Scientist: A histidine that carries a phosphoryl group during sugar uptake marks this site on the bacterial phosphocarrier protein HPr.

The target sequence is MPTHKAVVTASVGLHARPAAVFVRAVTDTGLPVTIAKAGISGVDARSLLQVMAADFHHGCEVELGVNETALNGPASHQEAREALKDLAGLLESQGAP

The starting design, a 73-residue minibinder, is SNAALAAFARRFAADRSYHQVTELFRALIDYLQKNDPEKLKAFDRLLFEAIQTVDDLPGEIRGIIEILEYLMQ

Here is the predicted structure of the unmutated complex.
Amino acid sequence: MPTHKAVVTASVGLHARPAAVFVRAVTDTGLPVTIAKAGISGVDARSLLQVMAADFHHGCEVELGVNETALNGPASHQEAREALKDLAGLLESQGAP
Amino acid sequence: SNAALAAFARRFAADRSYHQVTELFRALIDYLQKNDPEKLKAFDRLLFEAIQTVDDLPGEIRGIIEILEYLMQ
Repeated sequence: MPTHKAVVTASVGLHARPAAVFVRAVTDTGLPVTIAKAGISGVDARSLLQVMAADFHHGCEVELGVNETALNGPASHQEAREALKDLAGLLESQGAP
Repeated sequence: SNAALAAFARRFAADRSYHQVTELFRALIDYLQKNDPEKLKAFDRLLFEAIQTVDDLPGEIRGIIEILEYLMQ
């Protein structure tokens, strides 16, 4: 199961416009991406309400993933790995100067 | 009821920090998933559109409550 770790860097956390930007990027991948933190099972990163309600605070380490059952062949596995890396970069760029 | 849930959420958010409100939102998600998953899907669409111009937590909470009132009437 492809996964990638990242840190939430937006000062408000993964809330408000930063959350909308992230969820838009997830939706644009066309993949069923999940986002999790310690103590929380992965929530659907395509759902803005679920992402906000999970309360991923500033500085939170998260794990992005794509459920193996959603992947159908080598191209989808490679797309998933690249997409998770890009999404992690997005989360880590939202607080950079 | 849906109307009672919406009224409670409005009063709760007005009197609490965002931290306390996240537990209410998780309960709302669980309720809708069990009782009206199509409404949960509609909620996400409306929320995504509403949040595009919102920069802070009070605005986020207000947006969620307004959509809740619209969908649960």

Colleague: Every structure and outcome here comes from computed predictions of the interface, not from measurement.

Scientist: Binder E60, in helix 4, hydrogen-bonds to that histidine, target H15, and to the backbone of target A16, and touches target M52. Would E60S bind less well than the start?

Colleague: Yes, it is predicted to bind less well. No reliable pose emerges, but serine is probably too short to reach both hydrogen-bond partners. The start remains the running best.

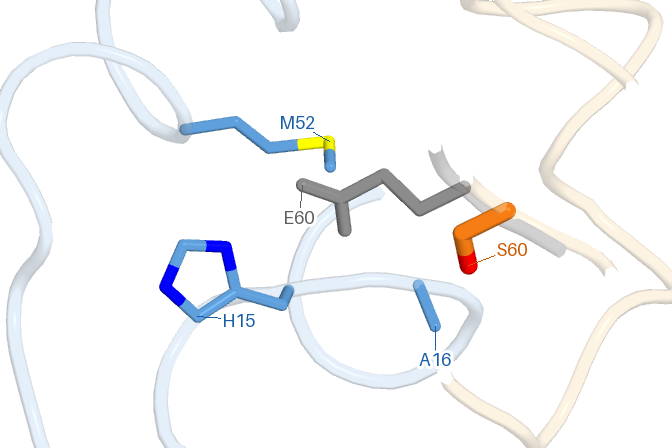
E60S beside target H15, A16 and M52, with the old side chain gray, the new one orange and target residues blue. Each close-up shows one of several predicted models, with close polar atoms joined by dashes; the text goes by what most predictions agree on, which may be fewer bonds.

Scientist: Binder D55, in a loop, forms a salt bridge with target R17. Does the D55R design bind less well than the running best?

Colleague: Yes, modelled binding is weaker. The binder's placement is uncertain, though facing one arginine with another likely turns attraction into repulsion.

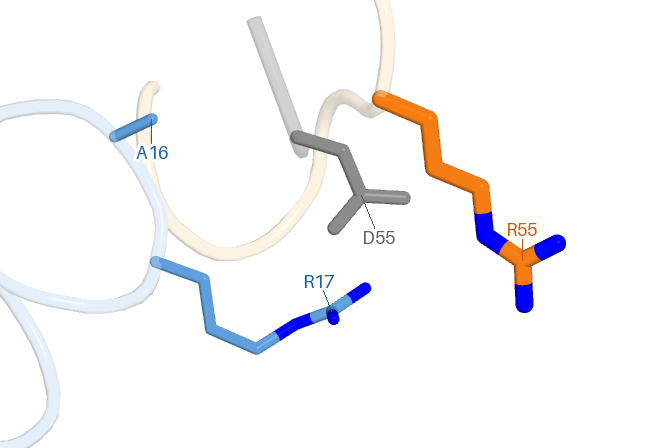
D55R laid onto the earlier pose, near target A16 and R17.

Scientist: Back at binder E60, with its bonds to target H15 and A16, is it true that E60K would leave binding unaffected?

Colleague: No, predicted binding drops sharply, with no dependable pose. Lysine has length but cannot accept hydrogen bonds, which suggests, together with serine, that this position needs a long acceptor.

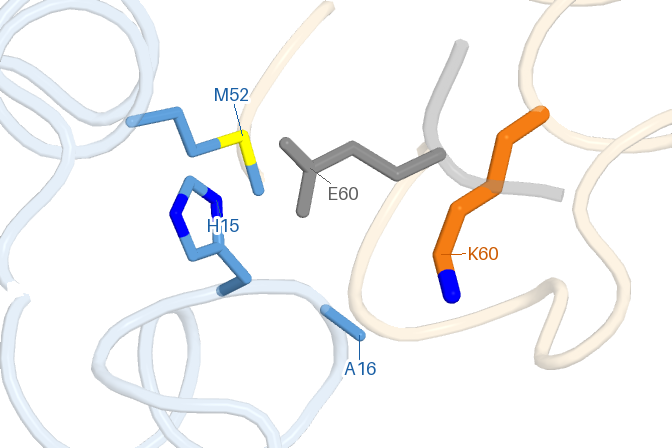
E60K laid onto the earlier pose, near target H15, A16 and M52.

Scientist: Binder I29, in helix 2, rests against target L49 and Q50. Does binding survive I29M intact?

Colleague: No, it weakens in the prediction, so isoleucine stays. Both side chains are hydrophobic, and without a trustworthy pose the cause is unclear.

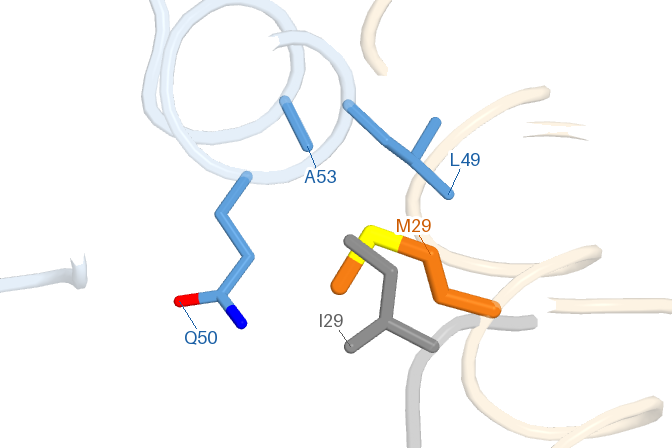
I29M with target L49, Q50 and A53.

Scientist: Binder Q52, in helix 3, hydrogen-bonds through its backbone to target R17. Does Q52Y hurt or help?

Colleague: Neither, as computed, so it is not kept. Tyrosine retains that bond, lies against target A20, V21 and R24, and hydrogen-bonds to the last. Binder Y18 also reaches target A16 and M52, but binder D55 loses its salt bridge, perhaps cancelling the gains.

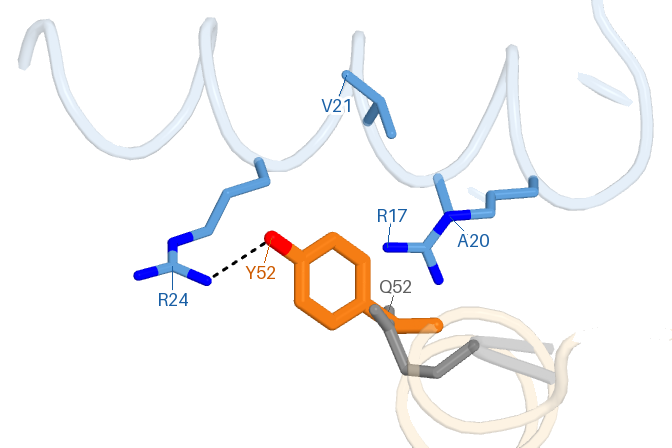
Q52Y with target R17, A20, V21 and R24.

Scientist: Next door, binder I51 sits among target A16, L48 and M52. Does I51M compromise binding?

Colleague: No, it is a predicted improvement and becomes the running best. Methionine keeps those neighbors, and its backbone bonds to the backbone of target R17, while binder Q52 loses its bond to that arginine. Binder V54 now touches target A16. An unbranched side chain may let this stretch settle more snugly.

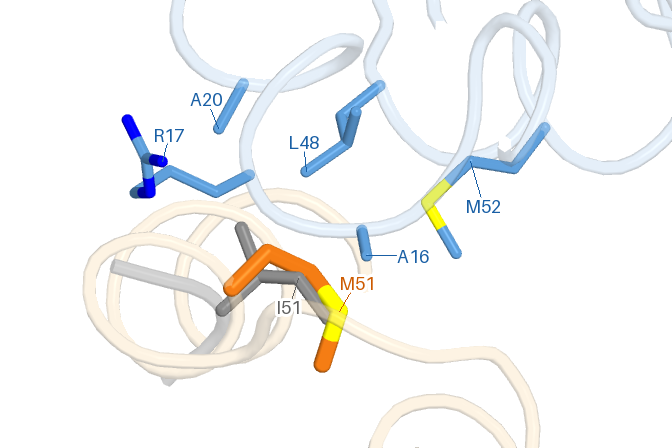
I51M with target A16, R17, A20, L48 and M52.

Scientist: Binder L57, in helix 4, leans on target V12 and H15. Would L57Y bind less well than the running best?

Colleague: No, it is expected to bind about as well, and leucine stays. Tyrosine only grazes target V12, so the packing here probably contributes little.

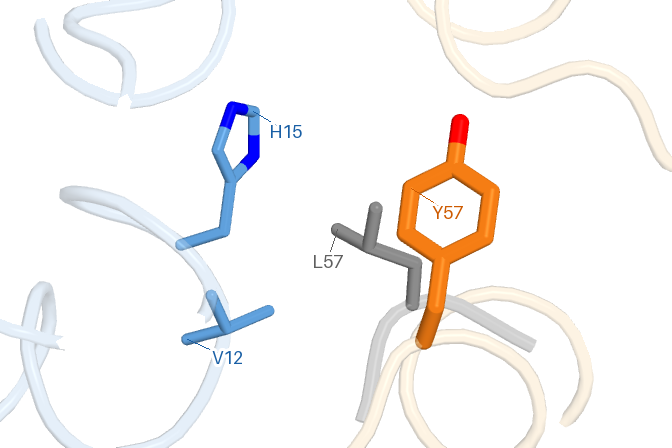
L57Y with target V12 and H15.

Scientist: Binder F25, in helix 2, now contacts target L49, M52 and A53. Does the F25L design bind less well?

Colleague: No, it binds better in the model and is carried forward. Leucine touches the same residues. Binder T22 gains contact with target A53, while target H15 loses its hydrogen bond with binder Y18 and its contact with binder L57. A smaller hydrophobe may seat the helix better on this patch.

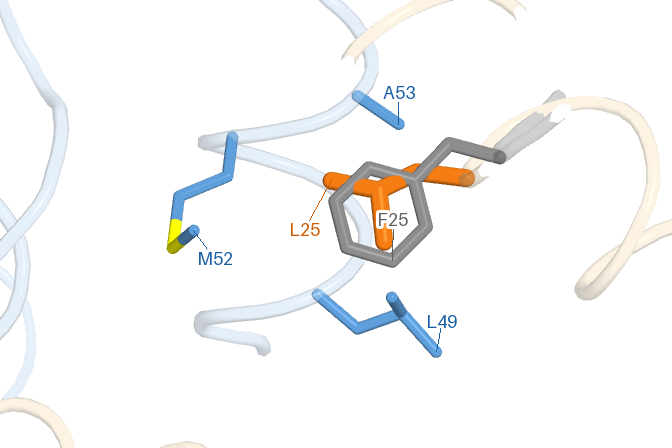
F25L with target L49, M52 and A53.

Scientist: In this running best, binder L40 in helix 3 touches target L49. Would L40A leave binding unaffected?

Colleague: No, computed binding drops, so leucine is retained. Alanine makes no lasting target contact, binder D44 stops packing against target L49, and binder V54 parts from target A16. Leucine's bulk may help position the surrounding interface.

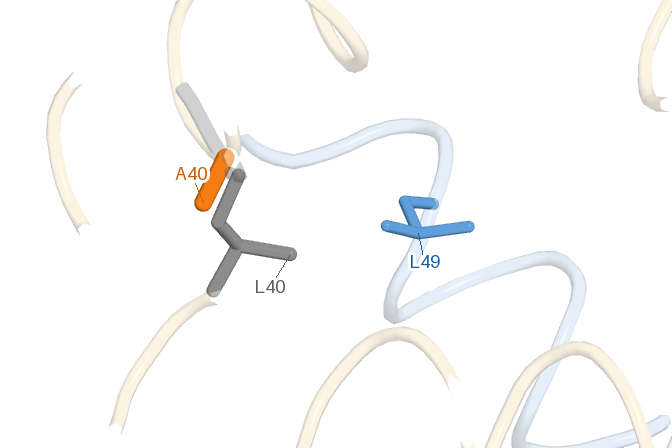
L40A with target L49.

Scientist: Binder T22, in helix 2, lies against target A53 and the target's own D55. Does binding survive T22S intact?

Colleague: Yes, and it is predicted to improve, giving a new running best. Serine keeps those contacts and hydrogen-bonds to target H15 and the backbone of target M52. Binder H19 also bonds to target D55. Shedding the methyl group plausibly frees the hydroxyl to face its partners.

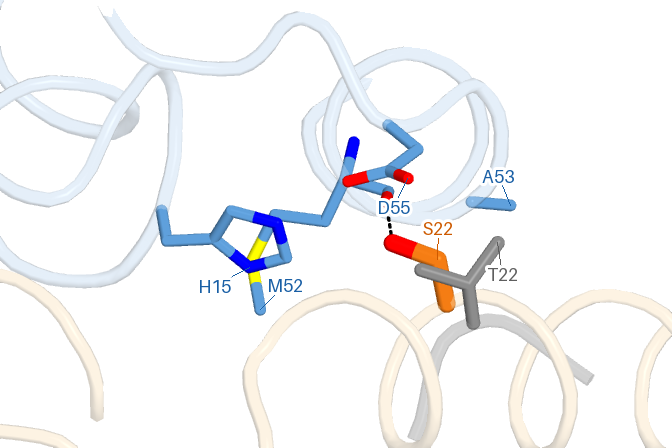
T22S with target H15, M52, A53 and D55.

Scientist: Binder D44, in helix 3, hydrogen-bonds to target S47 and the backbone of target L48 and L49. Say whether D44M hurts or helps.

Colleague: It hurts predicted binding badly and leaves no convincing pose. Aspartate probably caps the exposed backbone NH groups at the start of a target helix, a job methionine cannot do.

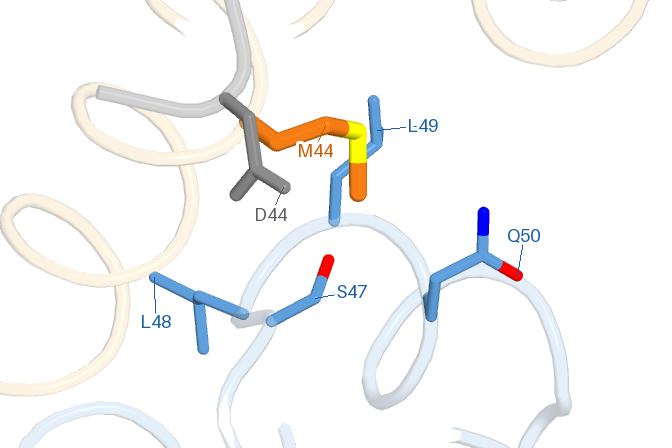
D44M laid onto the earlier pose, near target S47, L48, L49 and Q50.

Scientist: Binder I29 now touches only target L49. Does I29M compromise binding in this background?

Colleague: No, it roughly matches the running best in the prediction, and is not adopted. Methionine reaches target L49 and Q50, and binder S22 gains a bond to target D55. Its earlier cost apparently depends on the rest of the binder, though the contacts do not show how.

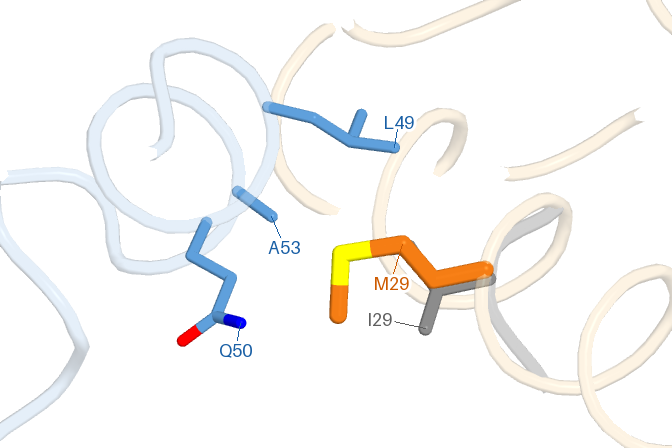
I29M beside target L49, Q50 and A53.

Scientist: Binder Q52 currently hydrogen-bonds to target R24. Would Q52M bind less well than the running best?

Colleague: No, about as well by computation, so glutamine stays. Methionine trades the bond for packing against target A20 and R24. Taken with tyrosine, this suggests a tolerant position.

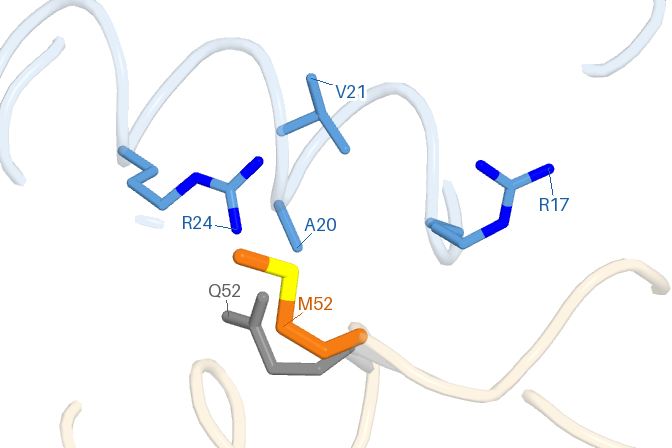
Q52M with target R17, A20, V21 and R24.

Scientist: Binder L47, in helix 3, nestles against target L48, L49 and M52. Does the L47F design bind less well?

Colleague: Yes, far less well in the model. Phenylalanine keeps those neighbors, but target L49 loses contact with binder L25 and L40, and its backbone bond to binder D44. New contacts from binder I29 to target Q50 and binder E60 to target A16 do not compensate. The ring likely wedges the surfaces apart.

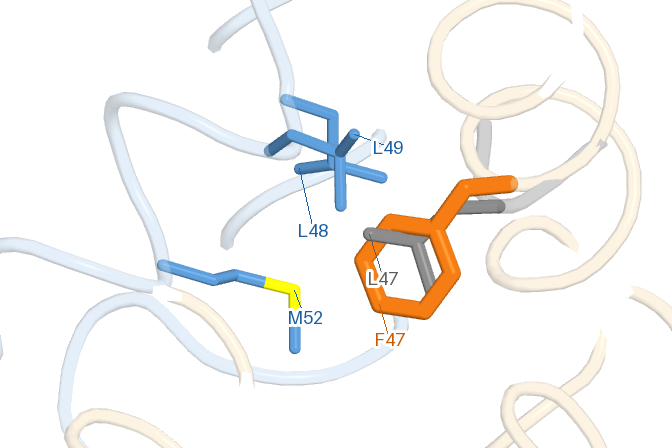
L47F with target L48, L49 and M52.

Scientist: Binder D44 still bonds to target S47 and the backbone just beyond it. Is it true that D44V would leave binding unaffected?

Colleague: No, expected binding falls steeply, and the binder cannot be placed with confidence. Compact valine fares like long methionine, pointing to the lost carboxylate more than to size.

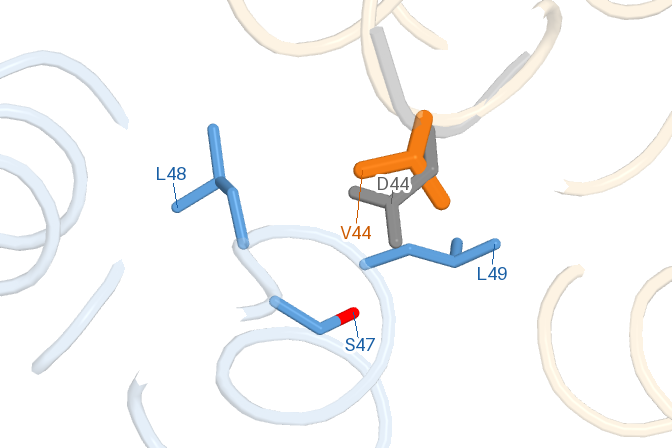
D44V laid onto the earlier pose, near target S47, L48 and L49.

Scientist: Binder D15 sits in a loop, with no consistent target contact. Does binding survive D15A intact?

Colleague: Yes, and the prediction improves, so the mutation is kept. Alanine makes no steady contact either, and binder L40 stops touching target L49. The contacts do not explain this gain.

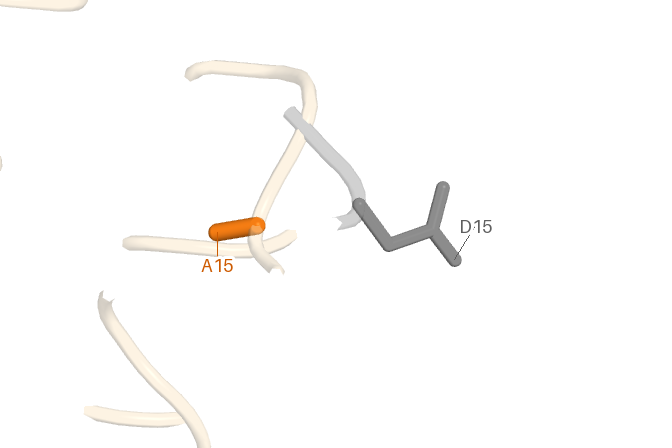
D15A, with no target residue close enough to be drawn.

Scientist: Binder S22 bonds to target H15 and the backbone of target M52, and touches target A53 and D55. Does S22W hurt or help?

Colleague: It hurts greatly, by prediction. Tryptophan still touches target A53 and D55 and bonds to the latter, but both serine bonds vanish. So do those from binder H19, R26 and Q52 to target D55, A53 and R24, respectively. With serine also ahead of threonine, space here seems tight.

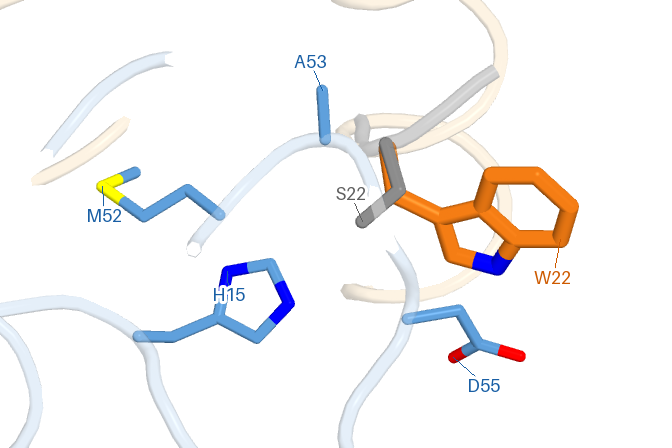
S22W with target H15, M52, A53 and D55.

Scientist: Which design is best overall?

Colleague: The one carrying D15A+T22S+F25L+I51M, which has a confidently modelled interface and is predicted to bind far better than the start.

Its sequence is SNAALAAFARRFAAARSYHQVSELLRALIDYLQKNDPEKLKAFDRLLFEAMQTVDDLPGEIRGIIEILEYLMQ

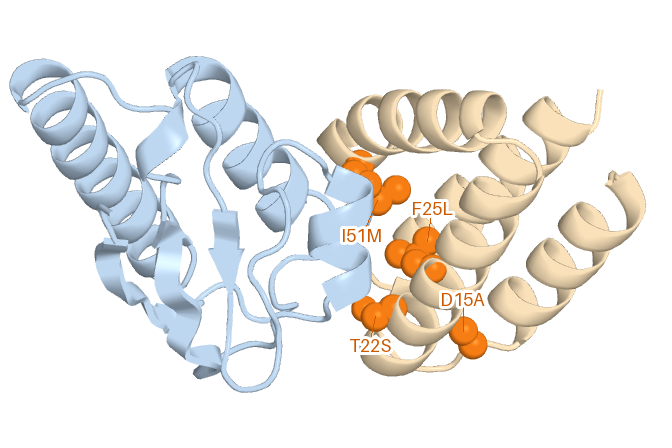
The whole final complex, with the target pale blue, the binder pale orange and side chains that differ from the start as orange spheres.

Scientist: So what does this target want from a binder?

Colleague: The predictions favor well-placed acids around a hydrophobic center. Binder D44 meets target S47 and the helix beginning after it, binder E60 meets target H15 and A16, and binder D55 pairs with target R17. A small hydroxyl at binder position 22 links target H15 to the backbone of target M52.

Against target L48, L49 and M52, they favor leucines at binder positions 25 and 47 and methionine at 51, with leucine retained at 40. Binder F48 covers target A20, V23, R24 and L48, though no mutation tests it. Binder positions 52 and 57 tolerate the changes tried, and alanine is preferred at 15 for unclear reasons.

On the binder, the predictions argue against positive charge at 55 or 60, a short side chain at 40 or 60, hydrophobes at 44, and aromatic bulk at 22, 25 or 47.